Mutating a minibinder against a GNAT superfamily N-acetyltransferase

The starting design is a 63-residue minibinder, modelled with its sheet lying against a GNAT superfamily N-acetyltransferase from Pseudonocardiaceae. The structures here are predicted, and every verdict on binding is computed from their interfaces rather than measured.

The target, possibly one domain of the full protein: MSTVTVRRATAASADVVADMWVRAAAALARAGLDQWQYPVKLHNIHAAIAAGTCWLASDSFGAIVGTITLDQDADPEMWPPEDRPADAFYLHRMITEPAAKGVELGSALIDWSARRAVEAGRKWIRLDAWRSNPGLWKYYADRGFELVRVVPHPSGSGACFQRDATIQLGHGPTVRTAA

The starting binder: MVTRKEALEIVKKLLKEDGLTESDIEEILPFPPGWWMVPTKKGKKKIIFLVDPEGEAYRFDPR

Co-folded model of the target and the binder:
């Protein structure tokens, strides 16, 4: 997998995104994690698609290999005014297919998100990781994120991470944005 | 897999570099699957250590 194309999801793609989420949630359950152990929230997927913030990643054969939502909506319970929440883009529901994990697609999508943040004049890329998933804490720390705070958020997330948007790790496939 | 006692001993070796002692450990929490989370606090300083199932430690220094 040398090149991946990201393209905004459309309403026709909502089921593809939901299926990826459901399979990811099932994999989390098999790993003994409590993350995403509730029914898929279709309204959130449709809202992200309608807002143009939900993206699909395809390999050179046209197969869908991942999804990521990248928006400007800061949860005020996680990102108070002193963090300057407008200075960042926020990553949500990054999911990569199992085969893409071996080629660092997640790292490449994070780098792509950072490039979009720089293009928009934002200083940070930010995310909230599932509070009780220690593998995610390590995953993001290994990829240049710093832990800002841990919030006892009712959703179950709340490990708040950020990375300077100028950082590019350069791992994984080349990611292009479709015209 | 590491036990609670092993996780404690691993973290104790790391405390000196941050000017911490064992009394600064707030908790030693199981963090499934097979990890441990060890928050510490001394004054305004809050350091969180994670210990993975292989005994490797990771240091987090939140605001």
């Amino acid at each position: 997998m040398s090149t991946v194309t990201v393209r905004r999801a459309t309403a026709a793609s909502a089921d593809v995104v939901a299926d990826m989420w459901v399979r990811a949630a099932a994999a989390l359950a098999r790993a003994g994690l409590d993350q995403w152990q509730y029914p898929v929230k279709l309204h959130n997927i449709h809202a992200a698609i309608a807002a143009g913030t939900c993206w699909l990643a395809s390999d050179s054969f046209g197969a869908i290999v991942g999804t990521i939502t990248l928006d400007q909506d800061a949860d005020p319970e996680m990102w108070p005014p002193e963090d300057r929440p407008a200075d960042a883009f926020y990553l949500h529901r990054m999911i990569t297919e199992p085969a893409a994990k071996g080629v660092e697609l997640g790292s490449a999508l994070i780098d792509w998100s950072a490039r979009r943040a720089v293009e928009a004049g934002r200083k940070w890329i930010r995310l909230d990781a599932w509070r009780s998933n220690p593998g995610l804490w390590k995953y993001y720390a290994d990829r240049g994120f710093e832990l800002v705070r841990v919030v006892p958020h009712p959703s179950g997330s709340g490990a708040c991470f950020q990375r300077d948007a100028t950082i590019q790790l350069g791992h994984g496939p080349t990611v292009r944005t479709a015209a | 897999m590491v036990t609670r006692k092993e996780a404690l001993e691993i973290v104790k070796k790391l405390l000196k570099e941050d000017g911490l002692t064992e009394s600064d450990i707030e908790e030693i929490l199981p963090f499934p699957p097979g990890w441990w989370m060890v928050p510490t606090k001394k004054g305004k300083k809050k350091i969180i250590f994670l210990v993975d199932p292989e005994g490797e430690a990771y240091r987090f220094d939140p605001r």

Binder residues Phe31, Met37, Ile48, Leu50 and Phe60 gather around Trp137 on a target helix, while the binder's Trp35 and Tyr58 lie against neighbouring target Lys138. At the binder's tail, Pro62 and Arg63 meet the target strand carrying Leu147 and Val148. Elsewhere, binder Pro33 touches target Leu33. Each variant is made from and compared with the parent sequence, meaning the best design so far.

How does proline 62 to glycine rate as a modification to the binder?

Prediction: Very harmful, most likely. In the parent, Pro62 rests on target Leu147, whereas the variant cannot be placed reliably on the target. Glycine removes the nonpolar ring and frees the backbone, so the tail may lose both a contact and its shape. Proline stays.

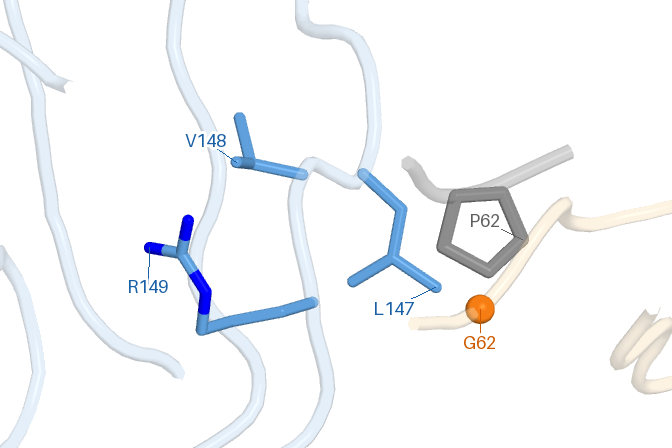
Proline 62 to glycine, with the old side chain in gray, the new residue in orange and target Leu147, Val148 and Arg149 in blue. Throughout, dashed lines are the polar contacts of just the one model drawn; only those that persist from model to model count as bonds in the text.

Suppose you could order the variant with aspartate 61 to asparagine and arginine 63 to isoleucine. Does it bind better or worse than the parent sequence?

Prediction: Far worse; binding drops sharply. Binder Asp61 only grazes target Leu147, while Arg63 makes a backbone hydrogen bond with target Val148. Isoleucine could in principle keep that bond, and with no dependable model of the variant complex, the contacts leave the loss unexplained. Neither mutation is kept.

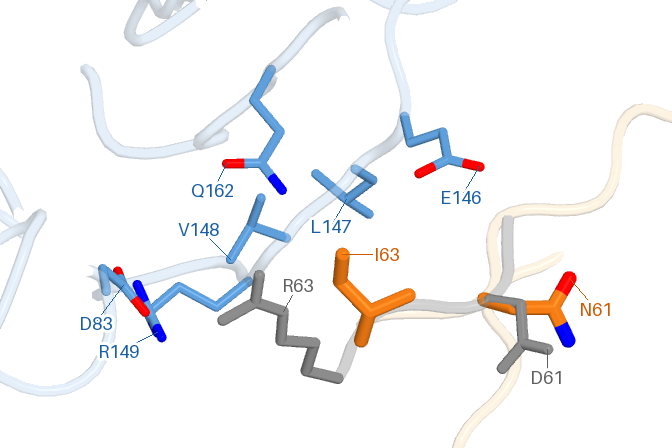
Aspartate 61 to asparagine and arginine 63 to isoleucine, near target Asp83, Leu147 and Val148.

Would the variant with phenylalanine 31 to glutamate and arginine 63 to tyrosine bind less well than the parent sequence?

Prediction: Yes, far less well. Binder Phe31 lies against target Arg131, Ser132, Pro134 and Trp137, and Arg63 pairs with the target's Val148 backbone. With both replaced, no convincing bound arrangement emerges. Trading an aromatic ring for a charge could spoil the packing, but this pair alone cannot apportion the blame.

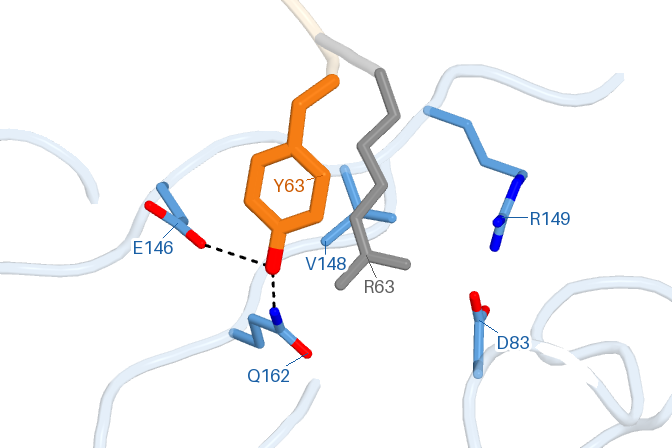
Arginine 63 to tyrosine, beside target Asp83, Glu146, Val148 and Arg149.

Would phenylalanine 31 to glutamate alone leave the binder binding any differently from the parent sequence?

Prediction: Yes, more weakly. Glu31 only brushes target Ser132 and Pro134, and the ring's contacts with Arg131 and Trp137 are gone. Binder Pro32 takes over from Pro33 against target Leu33, and both Pro32 and Met37 reach target Pro134, without making up the loss. A carboxylate probably covers this patch less well than a flat ring. The milder drop also suggests that tyrosine 63 added to the previous variant's trouble.

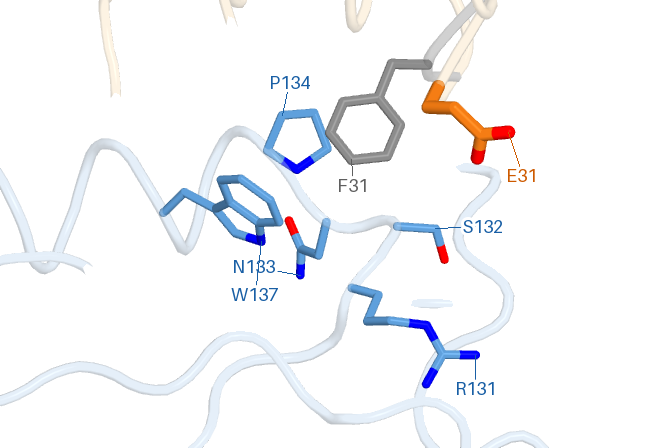
Phenylalanine 31 to glutamate, with target Arg131, Ser132, Pro134 and Trp137.

Does the binder bind the target better with proline 32 to methionine?

Prediction: No, much worse. Binder Pro32 makes only glancing contact with target Leu33, Ser132 and Pro134, yet the methionine variant has no trustworthy placement. Such light contacts hardly explain the drop. Proline's restricted backbone may be what positions its neighbours.

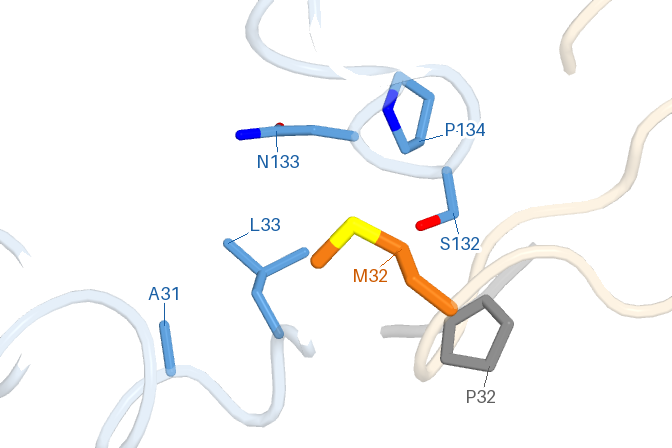
Proline 32 to methionine, near target Ala31, Leu33, Ser132 and Pro134.

Do phenylalanine 31 to tryptophan and tyrosine 58 to tryptophan together strengthen the binder's hold?

Prediction: No, binding gets much weaker. The parent sets Phe31 against the target patch around Pro134 and Tyr58 against target Lys138, but where the variant sits is uncertain. Both positions remain aromatic, so one or both may lack room for the larger indole ring.

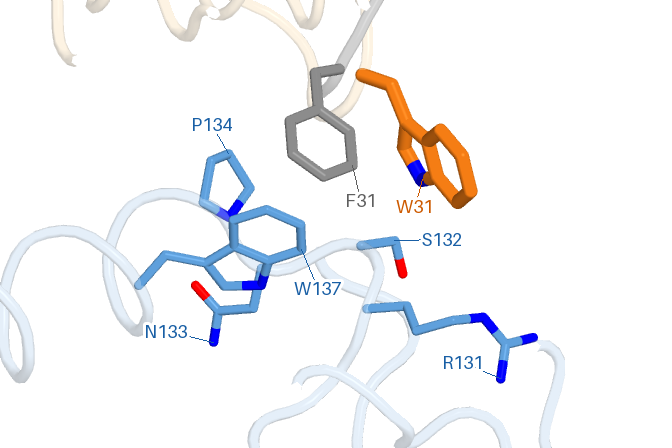
Phenylalanine 31 to tryptophan, beside target Arg131, Ser132, Pro134 and Trp137.

How does phenylalanine 60 to serine rate for binding?

Prediction: Very harmful, most likely. Binder Phe60 nestles among target Trp137, Ala141, Leu147 and Phe161, a hydrophobic pocket between helix and sheet. Small, polar serine would leave that space largely empty, which may be why the variant finds no well-defined position.

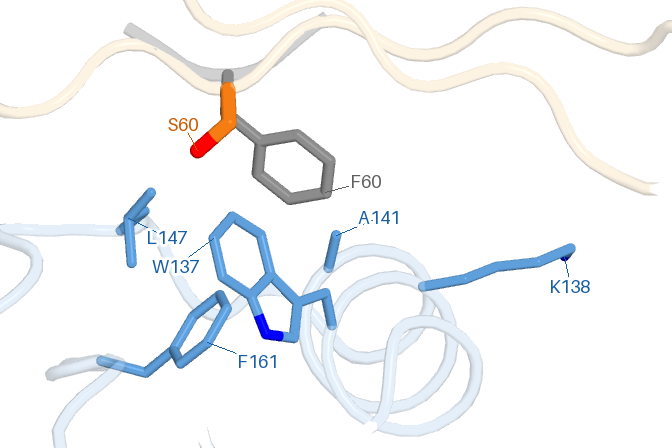
Phenylalanine 60 to serine, laid onto the parent's pose among target Trp137, Ala141, Leu147 and Phe161.

If you ordered the phenylalanine 60 to aspartate variant, would it bind better or worse than the parent sequence?

Prediction: Far worse. The ring's packing against target Trp137, Ala141, Leu147 and Phe161 gives way to a complex too uncertain to read. Aspartate is short, and burying its charge without a partner costs favorable contact with water, so it probably suits this pocket poorly.

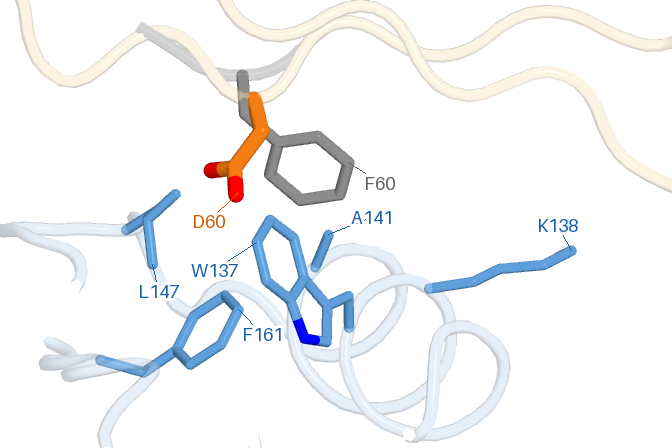
Phenylalanine 60 to aspartate, overlaid on the parent's pose with target Trp137, Ala141, Leu147 and Phe161.

Would the variant with proline 33 to methionine and tryptophan 36 to phenylalanine bind less well than the parent sequence?

Prediction: No, it would bind better. Where binder Pro33 touches target Leu33, Met33 reaches target Ala31, and binder Pro32 takes up the Leu33 contact. Binder Phe31 meanwhile loses target Arg131 and Trp137. Position 36 has no consistent target contact before or after, though it could influence the binder's fold. Broader nonpolar packing around target Ala31 and Leu33 is a plausible explanation, but neither mutation can be credited alone. Both enter the parent sequence.

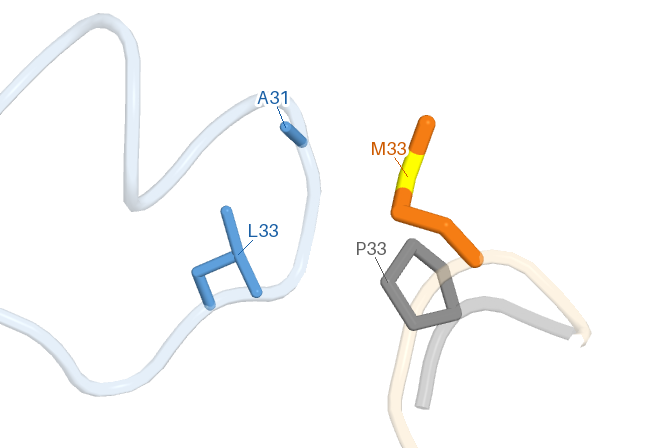
Proline 33 to methionine, with target Ala31 and Leu33.

Would tyrosine 58 to glutamate with phenylalanine 60 to tyrosine make the binder bind any differently from this new parent?

Prediction: Yes, far more weakly. In the parent, Tyr58 lies along target Lys138 and Phe60 fills the pocket beside target Trp137; the variant has no credible docked position. Glutamate removes an aromatic surface, and tyrosine brings a hydroxyl into nonpolar surroundings. Either could be costly, and neither is kept.

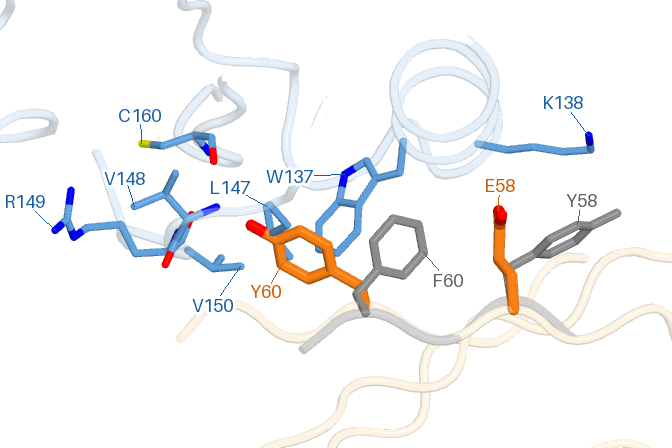
Tyrosine 58 to glutamate and phenylalanine 60 to tyrosine, laid onto the parent's pose near target Trp137, Lys138 and Leu147.

Does the binder bind better with phenylalanine 31 to tyrosine?

Prediction: Yes, better. Tyr31 rests on target Ser132 and Pro134 just as Phe31 does in the parent, so the contacts do not explain the gain. Tyrosine preserves the six-membered ring, and its hydroxyl may suit the polar edge of the target loop. The mutation joins Met33 and Phe36 in the parent sequence.

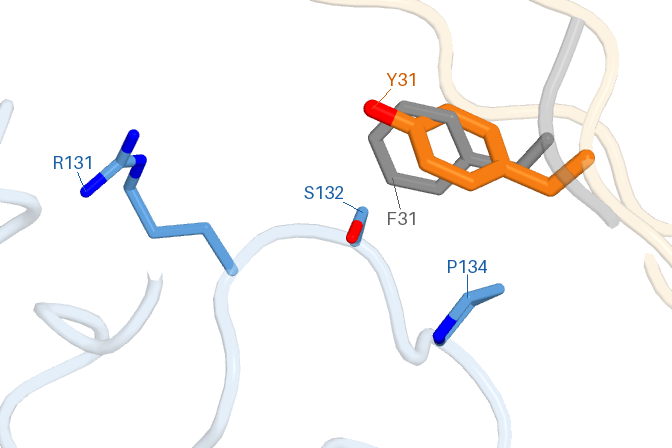
Phenylalanine 31 to tyrosine, beside target Arg131, Ser132 and Pro134.

Does tryptophan 35 to glutamine strengthen how the binder holds the target?

Prediction: No, binding gets much weaker. Binder Trp35 spreads across target Pro134, Gly135 and Lys138, and with glutamine the model settles on no clear complex. A glycine leaves the helix surface open to a broad, flat ring, and a slimmer polar side chain probably cannot provide that cover.

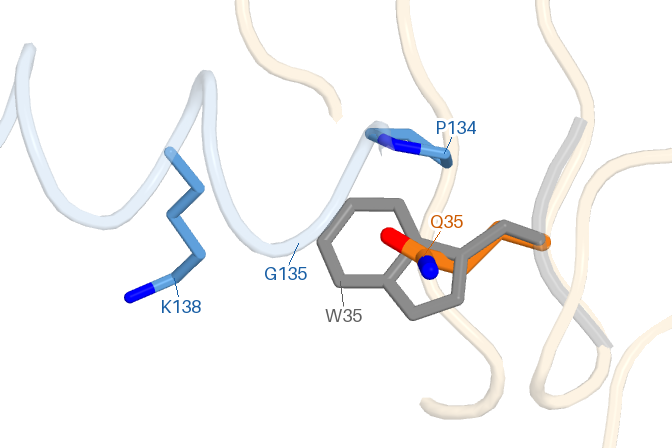
Tryptophan 35 to glutamine, superimposed on the parent's pose with target Pro134, Gly135 and Lys138.

How does phenylalanine 60 to leucine rate as a modification?

Prediction: Very harmful, most likely. Leu60 still touches target Trp137 and Leu147 but no longer reaches Ala141 or Phe161. Hydrophobicity alone therefore seems insufficient. Together with serine and aspartate, leucine suggests that the pocket needs the reach and shape of a phenyl ring.

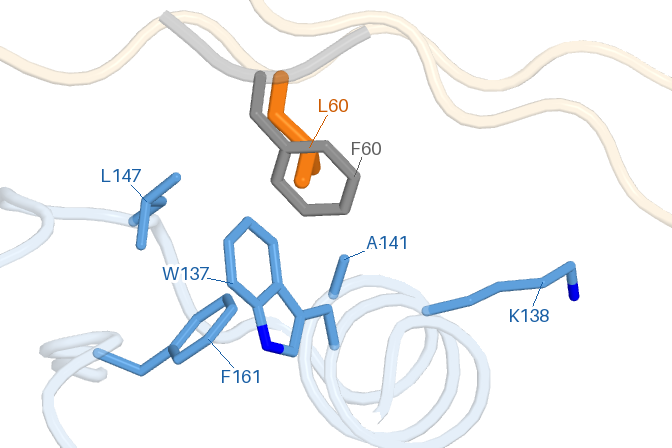
Phenylalanine 60 to leucine, among target Trp137, Ala141, Leu147 and Phe161.

Suppose the tyrosine 58 to aspartate variant is available to order. Does it bind better or worse than the parent sequence?

Prediction: Far worse; binding drops steeply. Asp58 forms a salt bridge with target Lys138 in place of tyrosine's packing, and binder Leu50 loses contact with target Trp137. Lysine offers a long hydrocarbon stem as well as a charge. Covering it with a ring may be worth more here than an ion pair that competes with water.

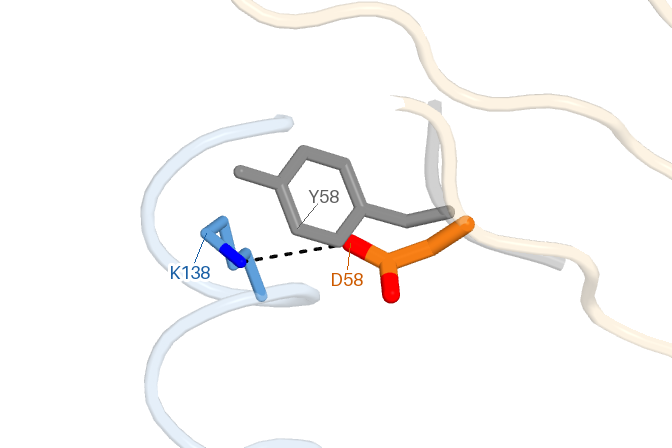
Tyrosine 58 to aspartate, next to target Lys138.

Would the methionine 33 to leucine variant bind less well than the parent sequence?

Prediction: Yes, less well. The new leucine keeps methionine's contact with target Ala31 and adds one with target Leu33, but binder Pro32 comes away from target Gly32. The branched side chain may seat this segment less comfortably than flexible methionine does. Met33 stays.

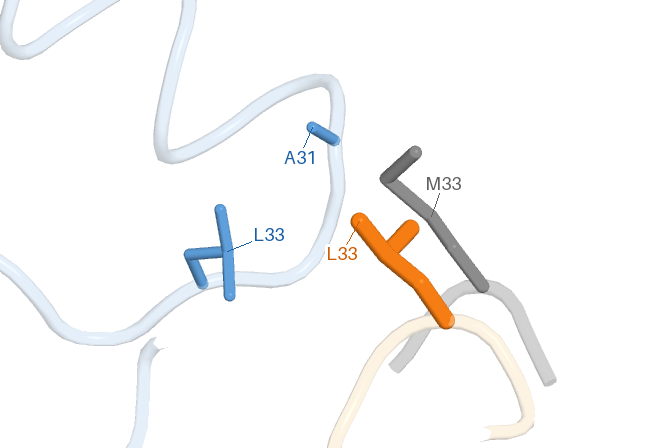
Binder methionine 33 to leucine, with target Ala31 and Leu33.

Would proline 32 to isoleucine leave binding any different from the parent's?

Prediction: Yes, far weaker. Binder Pro32 now lies against target Gly32 and Leu33, whereas the isoleucine variant cannot be positioned with any certainty. As with methionine earlier, a nonpolar replacement is not enough, which points to proline's compact shape or backbone constraint.

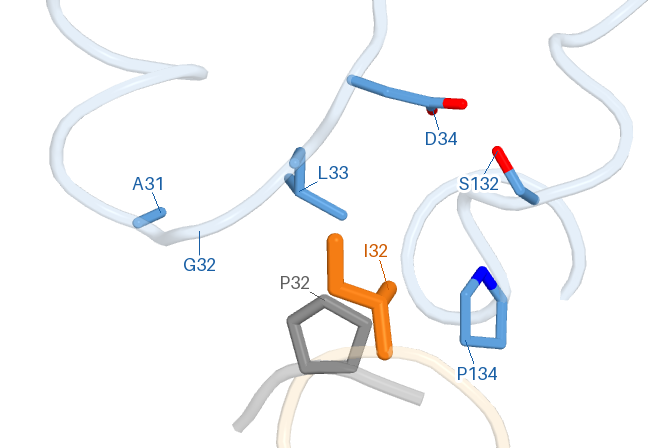
Proline 32 to isoleucine, near target Gly32, Leu33, Ser132 and Pro134.

Does the binder bind better with isoleucine 48 to tyrosine and arginine 63 to lysine?

Prediction: No, much worse. Tyr48 keeps isoleucine's contact with target Trp137 and extends to Leu147 and Val150. In this parent, Arg63 forms a salt bridge with target Asp83 and both touches Val148 and bonds to its backbone, despite the nearby positive charge of target Arg149. Lys63 instead lies against target Glu146, pairs with its charge and moves the backbone bond to Leu147.

Farther off, binder Tyr31 gains a hydrogen bond to the target's Arg131 backbone, and binder Trp35 loses target Gly135. The new contacts seem to come with a less favorable seating, though the two mutations' effects cannot be separated. Neither is kept.

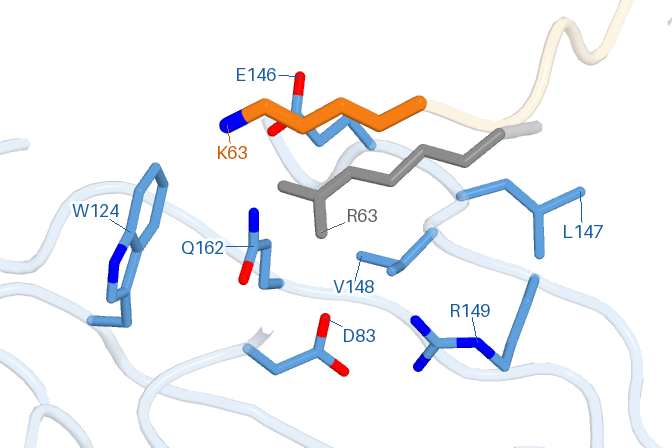
Arginine 63 to lysine, with target Asp83, Glu146, Leu147, Val148 and Arg149.

Does proline 62 to alanine strengthen the binder's hold on the target?

Prediction: No, binding gets weaker. Proline's packing on target Leu147 becomes faint contact along Leu147 to Val150, and binder Arg63 loses its salt bridge with target Asp83. Alanine here and glycine earlier both fit the idea that proline steadies the tail against the target strand.

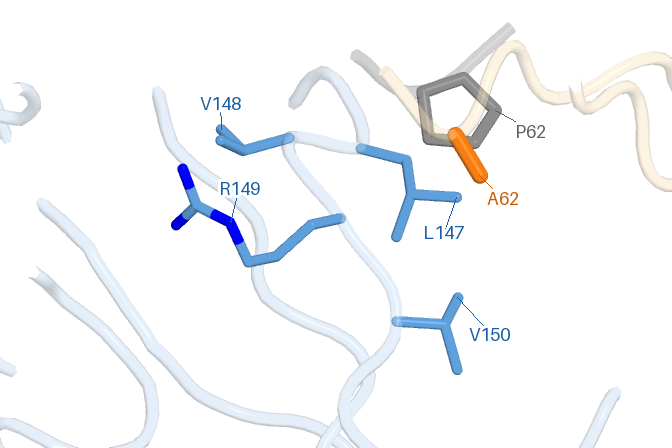
Proline 62 to alanine, alongside target Leu147, Val148, Arg149 and Val150.

The best design overall carries phenylalanine 31 to tyrosine, proline 33 to methionine and tryptophan 36 to phenylalanine. It is predicted to bind far better than the starting design, and its interface is modelled with confidence.

Its sequence: MVTRKEALEIVKKLLKEDGLTESDIEEILPYPMGWFMVPTKKGKKKIIFLVDPEGEAYRFDPR

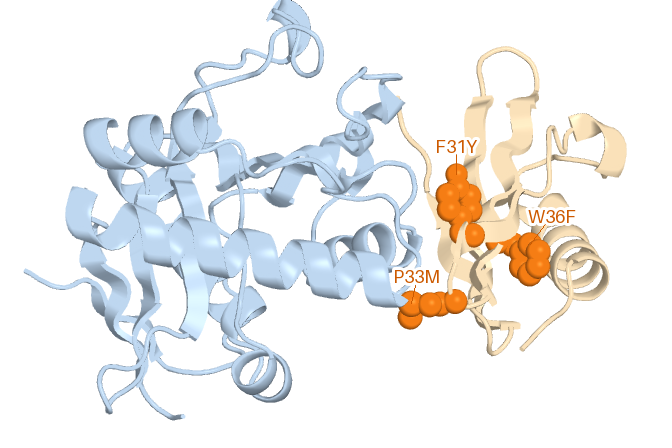
The whole final complex, with the target in pale blue, the binder in pale orange and the side chains that differ from the start as orange spheres.

For this target, the predictions favor an aromatic, largely nonpolar binder face over the helix from target Pro134 to Ala141. Binder position 60 calls for phenylalanine in the pocket beside target Trp137, with Met37, Ile48 and Leu50 also surrounding that tryptophan. Binder Trp35 and Tyr58 supply rings against target Lys138, and tyrosine is the preferred residue tried at 31. At the edges, the predictions favor binder Pro32 against target Gly32 and Leu33, Met33 accompanied by Phe36, and a tail in which Pro62 rests on target Leu147 while Arg63 reaches target Asp83 and Val148. The case for Arg63 is less direct, since it is never mutated alone.

The predictions disfavor small, polar or acidic replacements for the interface rings, even where a salt bridge results, as well as leucine at 60, paired tryptophans at 31 and 58, and the loss of proline at 32 or 62. Added contacts are not expected to help when they unsettle the packing around them.